The target is a plasmid stabilization protein from unclassified Candidatus Omnitrophota. Its site combines hydrophobic residues (valine, phenylalanine, leucine and isoleucine) with charged side chains, mostly on helices.

Target sequence: MKYDVRFPSGSIEKRFLKALNRISPAGIRDQIKKGILGLADNPRPYGEPKIKPPVEVYEHVAQFRLRVGNYRILYDVDDKRKIVWILALRRRNERTY

Starting minibinder, 71 residues: EDEIELFAELFNENEEFTKPFGNYSPREVYEMMKKAGFSSIEILLMAVPSSPKDFKEIYEKIKIIKEYLKQ

Predicted starting complex, target first:
Amino acid sequence: MKYDVRFPSGSIEKRFLKALNRISPAGIRDQIKKGILGLADNPRPYGEPKIKPPVEVYEHVAQFRLRVGNYRILYDVDDKRKIVWILALRRRNERTY
Amino acid sequence: EDEIELFAELFNENEEFTKPFGNYSPREVYEMMKKAGFSSIEILLMAVPSSPKDFKEIYEKIKIIKEYLKQ
């Protein structure tokens, strides 16, 4: 079963891809890219529980996260239409404050 | 759509990414990949380089599809 992995808007798309491009280690970029593309085959990877509370990204709500190293990809899943909505790229340690 | 413009911006920022595609413009690369059945996210993620291995794999897929579509 294969899901369509998409961005819900051009602004989210641009912000996400520019943030990804700014990550210096190519290996980390590769891991993130492979993680995102893997969501097409498995939108709920092992060990990826729902976010509590859900995170708002513009008019969208991220209910899931994909963990890749120190990064998190925030996304949502529409099982009815078989779409994975990619919403944000965040770094794990931003809560140190 | 603005996706082609974003792809072109990312594509042109990374000379290592553009080498395997040689004489093709960013628009031509984008359109070839769409015709080959790649999704928009696959195409856009390819323009963010991660390793030389990624370029080789993508280039080989496009080369095979180009050979097939030349008919």

All structures and binding effects here are computed estimates that only experiments could confirm.

Initially, the binder's first helix lies against target E13, K14, L17, K18 and N21. Its fourth helix supplies I41, L44 and L45 to the hydrophobic surface, and the following loop reaches target R29, D30 and K33. Each trial alters the working design, the best so far, and is compared with it. All replacements are in the binder.

## Trial 1

Problem: What is your best estimate: does L6R/I41L/L45W strengthen, weaken or preserve binding?

Solution: It weakens binding, by this estimate. Beforehand, L6 in the first helix rests against target E13, K14 and L17, while I41 meets target V5, F7 and I36, and L45 meets target K33, I36 and L37. The variant cannot be placed reliably. Tryptophan may be too bulky here, but its effect is not isolated.

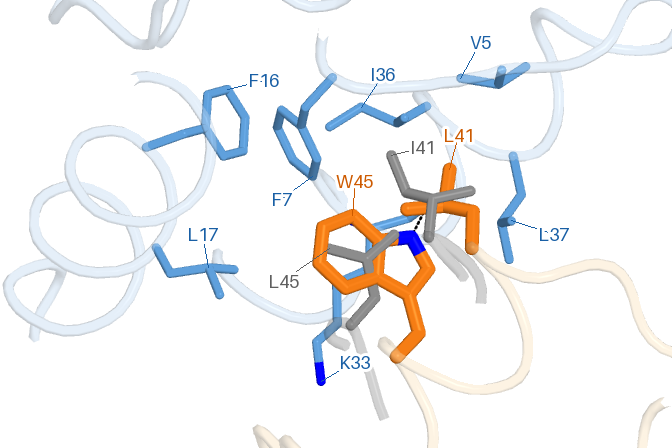
L45W and I41L near target V5, F7, I36 and L37, with old side chains gray, new ones orange and target residues blue. Here and below, any dashes link polar atoms that lie close in one sampled model; a bond that most other predictions lack is treated as absent in the text.

## Trial 2

Problem: What's the binding outcome of L6Y/L45F/M46Q?

Solution: A predicted reduction. Two interface leucines become aromatic, and fourth-helix M46, which only grazes target K33, becomes polar. The rings may fit poorly where leucine sat, though no dependable structure shows this.

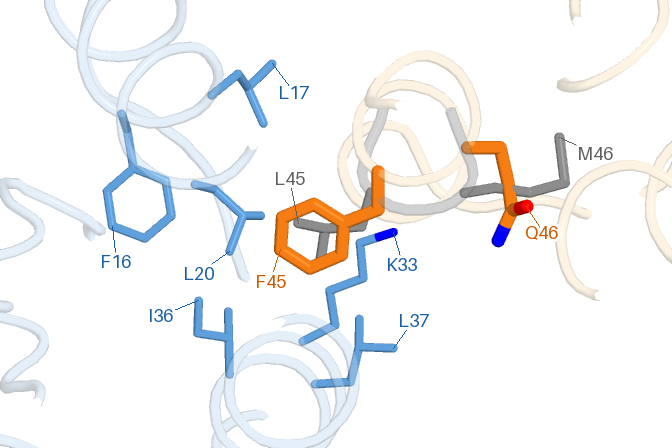
L45F and M46Q beside target K33, I36 and L37.

## Trial 3

Problem: Can the L45V variant out-bind the working design?

Solution: No, it is predicted to fall short. L45 nestles against target K33, I36 and L37, and valine's contacts are uncertain. Being shorter and less suited to helices, valine may fill this space poorly. With the aromatic trials, this suggests that shape matters as well as hydrophobicity.

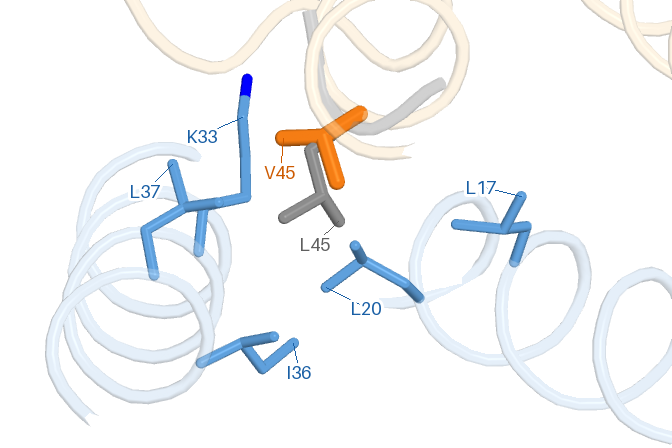
L45V among target L17, L20, K33, I36 and L37.

## Trial 4

Problem: If D2Q/V48I were the only difference from the working design, would binding remain the same?

Solution: Yes, predicted binding stays about the same. In the first helix, Q2 brushes target G10, where D2 had no steady contact. In the loop, I48 keeps valine's contacts with target L20, N21 and K33 and adds target L17. The extra contact brings no clear benefit, so the starting design stays.

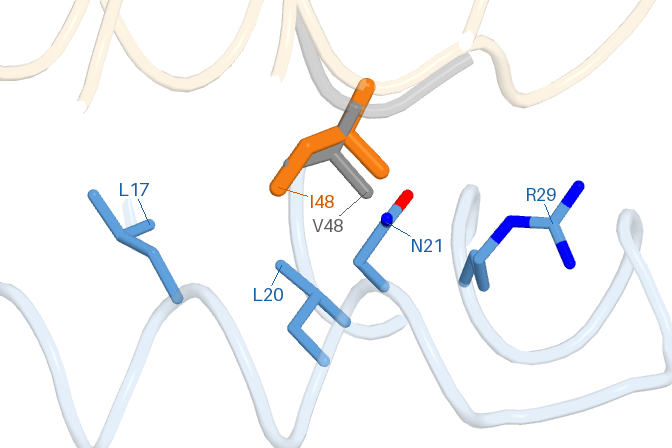
V48I beside target L17, L20 and N21.

## Trial 5

Problem: Would you estimate that E3K/E42V/V48Y strengthens, weakens or preserves binding?

Solution: It weakens binding greatly, by this estimate. E3K removes a first-helix negative charge near target E13, E42V shortens a fourth-helix side chain touching target L37, and V48Y puts a large ring where valine met target L20 and N21. Crowding in the loop could outweigh any charge relief, but the variant's placement is uncertain.

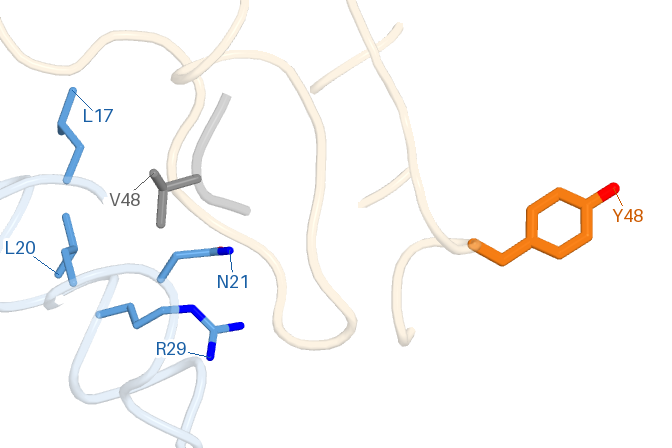
V48Y laid onto the earlier design's pose, near target L17, L20 and N21.

## Trial 6

Problem: What's the binding outcome of E3S/L6D/S51T?

Solution: A predicted improvement, and all three replacements carry forward. S3 hydrogen-bonds to target E13, replacing a like-charge pairing. D6 trades some of leucine's packing for a salt bridge to target K14, although it sits near the acidic target E13. In the loop, T51 meets target A26 and hydrogen-bonds to target D30, where serine had no steady partner.

Binder L44 also gains contact with target F7, while binder E9 loses its salt bridge to target K18. The new polar pairings plausibly explain the gain, but none is tested alone.

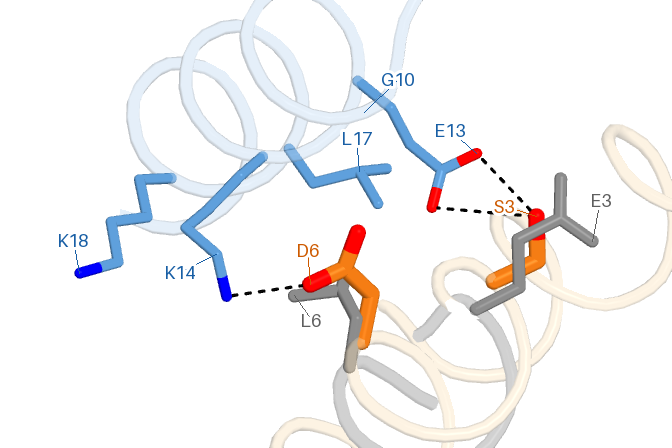
L6D and E3S facing target E13, K14 and L17.

## Trial 7

Problem: Can V48I alone out-bind the new working design?

Solution: No, the prediction is a tie, and valine stays. Isoleucine's extra carbon extends packing from target L20 to target L17 and N21, while the backbone hydrogen bond to target K33 persists. Touching more residues need not improve a design.

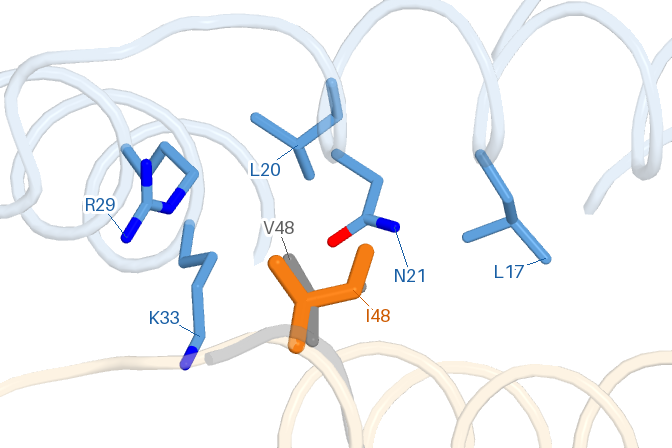
V48I with target L17, L20, N21 and K33.

## Trial 8

Problem: If D2Q/T18S/E67K were the only difference, would binding remain the same?

Solution: No, it is predicted to increase, and all three are kept. Q2 settles against target G10, which D2 only skimmed, and binder D6 gains packing against target E13. Positions 18 and 67, in the second and fifth helices, have no steady target contact before or after. Shedding a negative charge near target E13 may help, but the other replacements could contribute indirectly.

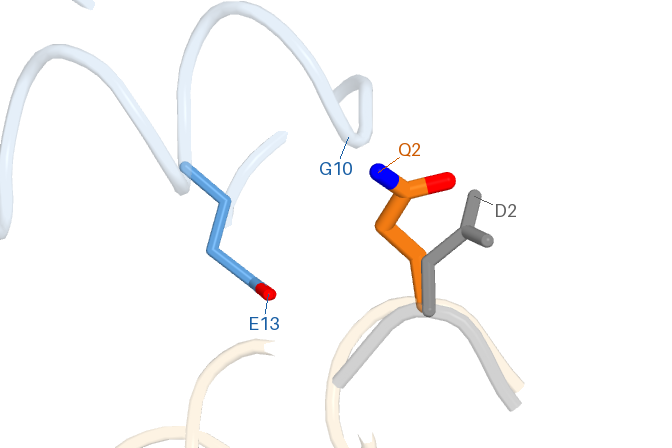
D2Q near target G10 and E13.

## Trial 9

Problem: By your estimate, does L10F/I41V/V48Q strengthen, weaken or preserve binding?

Solution: It weakens predicted binding sharply. Three hydrophobic contacts change together: first-helix L10 on target L17, I41 on target V5 and F7, and V48 on target L20 and K33. One side chain grows, one shrinks and one turns polar, possibly spoiling the fit. No trustworthy arrangement emerges.

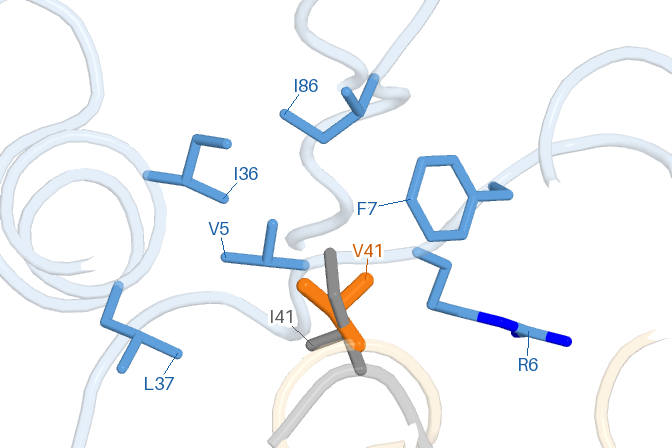
I41V near target V5, F7, I36 and I86.

## Trial 10

Problem: What's the binding outcome of Q2L/S3N/P49W?

Solution: A large predicted reduction. In the working design, Q2 touches target G10, S3 hydrogen-bonds to target E13, and the backbone of loop residue P49 bonds to target R29. Proline's rigidity may hold that loop in shape, but the new contacts are too uncertain to identify a cause.

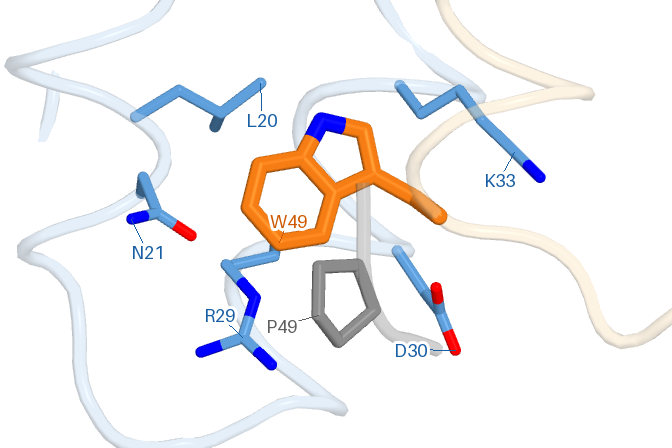
P49W beside target R29, D30 and K33.

## Trial 11

Problem: Can the Q2Y/I41V/P49E variant out-bind the working design?

Solution: No, it falls far short in the prediction, with no reliable placement. Tyrosine adds bulk where Q2 met target G10, and valine has less reach toward target V5 and F7. Glutamate removes proline's constraint and might repel target D30. Any of these could contribute.

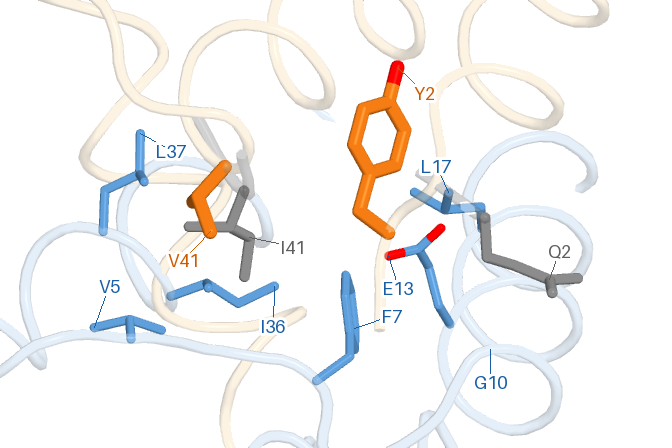
I41V and Q2Y laid onto the earlier design's pose, with target V5, F7 and G10.

## Trial 12

Problem: With D6Q/E42F/P49W as the only difference, would binding remain the same?

Solution: No, it is expected to decrease greatly. Glutamine lacks the charge that pairs D6 with target K14, phenylalanine replaces a glutamate that just reaches target L37, and the loop again loses proline. The complex is unresolved, so the salt bridge and loop shape remain possible explanations only.

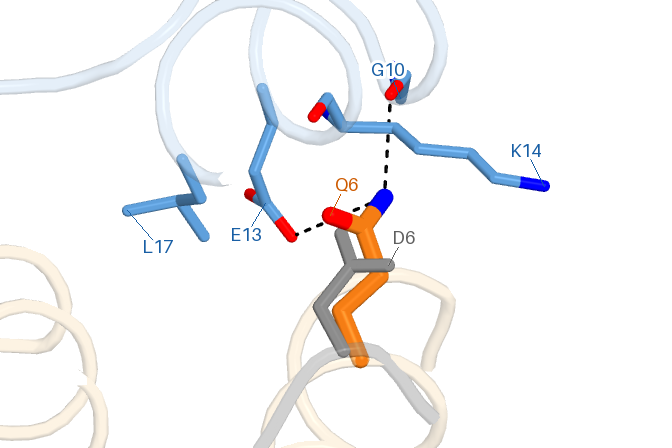
D6Q facing target E13, K14 and L17.

## Trial 13

Problem: Would you expect V48I to strengthen, weaken or preserve binding in the present working design?

Solution: It weakens binding, by this estimate. I48 keeps target L20 and the backbone bond to target K33, but its packing shifts from target K33 to N21. Binder S50 gains contact with target D30, while binder T51 loses its hydrogen bonds there and binder L10 leaves target L17. A previously neutral replacement now appears to unsettle other contacts.

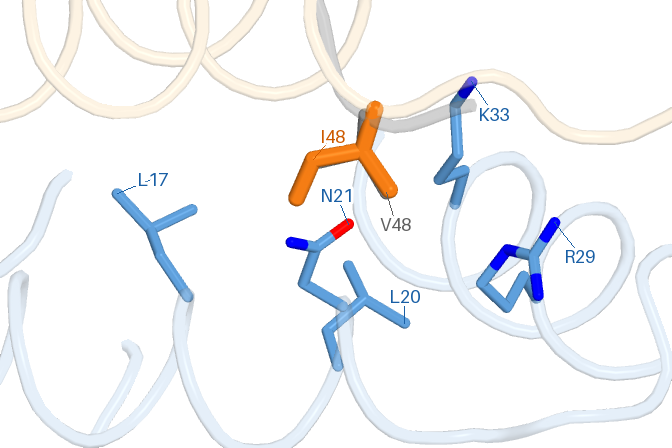
V48I among target L20, N21, R29 and K33.

## Trial 14

Problem: What's the binding outcome of Q2E/V48I?

Solution: A predicted reduction. E2 only grazes target G10 and E13, restoring a negative charge where glutamine packed. I48 shifts as before, and binder T51 loses target A26 and its backbone bond to target D30. Since V48I alone also loses ground, Q2E's share is unclear.

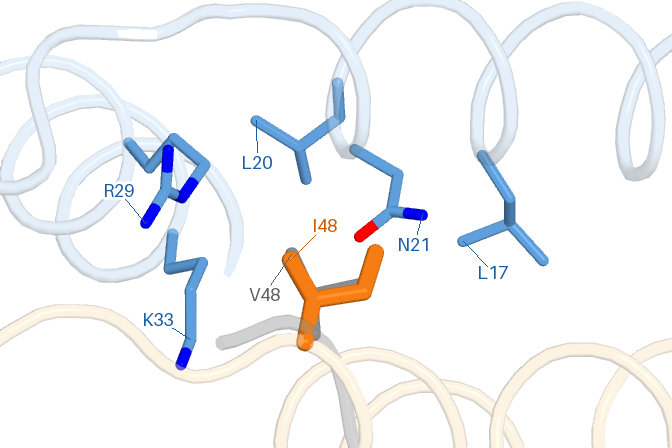
V48I near target L17, L20, N21 and K33.

## Trial 15

Problem: Can the D54K variant out-bind the working design?

Solution: Yes, it is predicted to, and K54 carries forward. In the fifth helix, D54 forms a salt bridge with target K34 but lies against the like-charged target D30. Lysine gives up that bridge and still touches target D30, which gains a hydrogen bond from binder S50. No new salt bridge appears, so relief of repulsion and the added hydrogen bond are the likelier reasons.

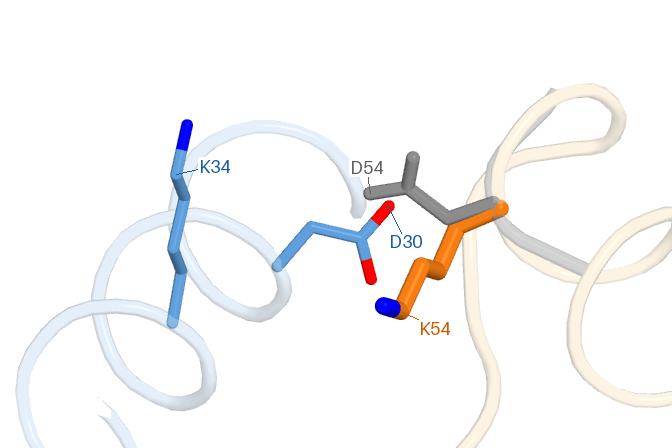
D54K beside target D30 and K34.

## Trial 16

Problem: If E9K/L10F/L44F were the only difference, would binding remain the same?

Solution: No, modelled binding drops steeply. E9K reverses a first-helix charge paired with target K14. L10 and L44 both lean on target L17, with L44 also touching target F7 and E13. Repulsion and crowding by two rings are plausible, although the variant has no dependable bound structure.

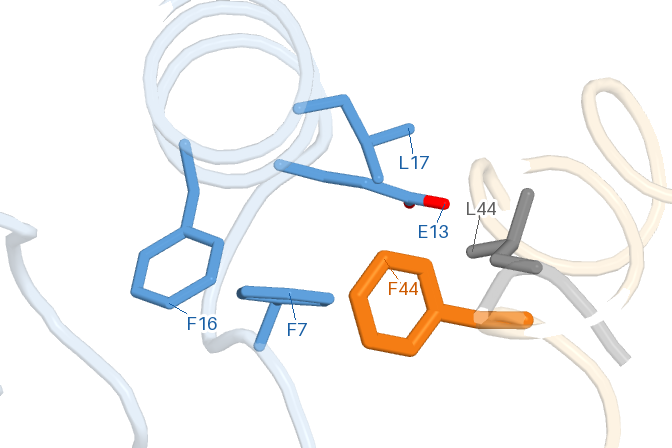
L44F near target F7, E13, F16 and L17.

## Trial 17

Problem: What is your estimate for S3K/L44F: stronger, weaker or preserved binding?

Solution: Much weaker, by this estimate. K3 hardly reaches target E13 and loses serine's hydrogen bond, so an opposite charge does not guarantee a pairing. F44 retains target E13 and L17 but loses target F7, and binder Q2 slips off target G10. Either replacement could be responsible.

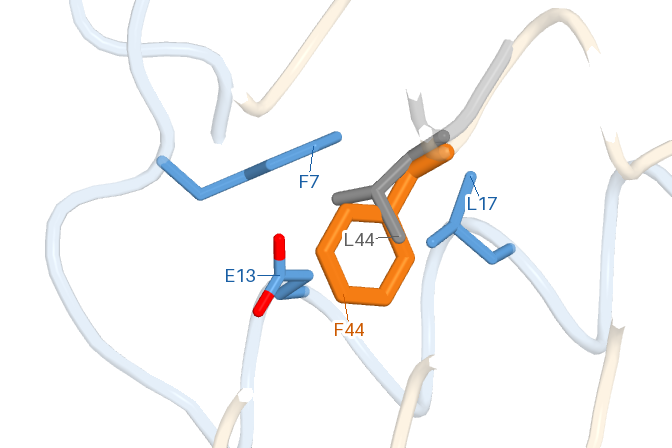
L44F with target F7, E13 and L17.

## Trial 18

Problem: What's the binding outcome of A36L/V48I?

Solution: A predicted improvement, and both are kept. Binder position 36, in the third helix, has no steady target contact before or after. I48 reproduces valine's contacts with target L20 and K33, while binder T51 loses packing against target D30. These contacts do not explain the gain. Leucine might support the binder's own fold, but it is not tested alone.

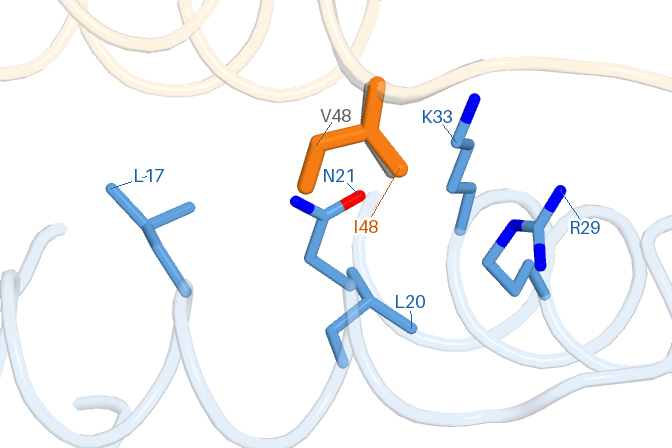
V48I beside target L20, R29 and K33.

## What the target wants

The best design comes from trial 18 and is predicted to bind far better than the start. It carries D2Q/E3S/L6D/T18S/A36L/V48I/S51T/D54K/E67K.

Final sequence: EQSIEDFAELFNENEEFSKPFGNYSPREVYEMMKKLGFSSIEILLMAIPSTPKKFKEIYEKIKIIKKYLKQ

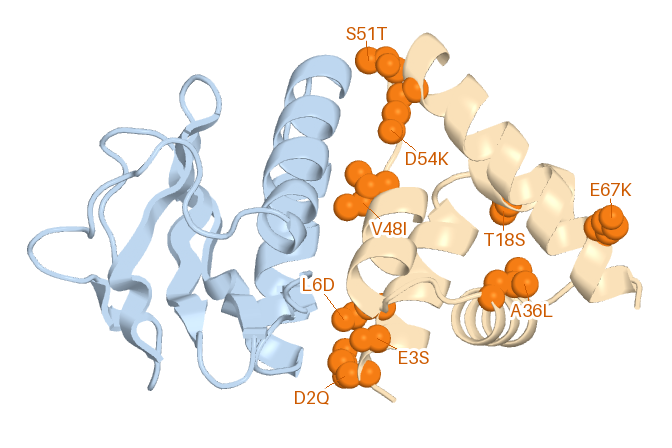
The final complex, with the target pale blue, the binder pale orange and side chains that differ from the start as orange spheres.

The predictions favor medium-sized aliphatic side chains at the center: binder I41 on target V5 and F7, L44 on target E13 and L17, and L45 on target K33, I36 and L37. Every variant altering these fares worse, though only L45V is isolated. Binder position 48, against target L20, takes valine or isoleucine depending on the surrounding sequence.

Around that center, they favor matched polar groups. On the first helix, neutral Q2 meets target G10, small S3 hydrogen-bonds to target E13, and acidic D6 and E9 pair with target K14. In the loop, P49 offers its backbone to target R29, while S50 and T51 hydrogen-bond to target D30, with binder K54 alongside.

The predictions argue against shortening L45 or placing an acid at binder position 54. More tentatively, because the replacements come in groups, they also disfavor losing P49 or putting aromatic rings at binder positions 10, 44, 45 and 48.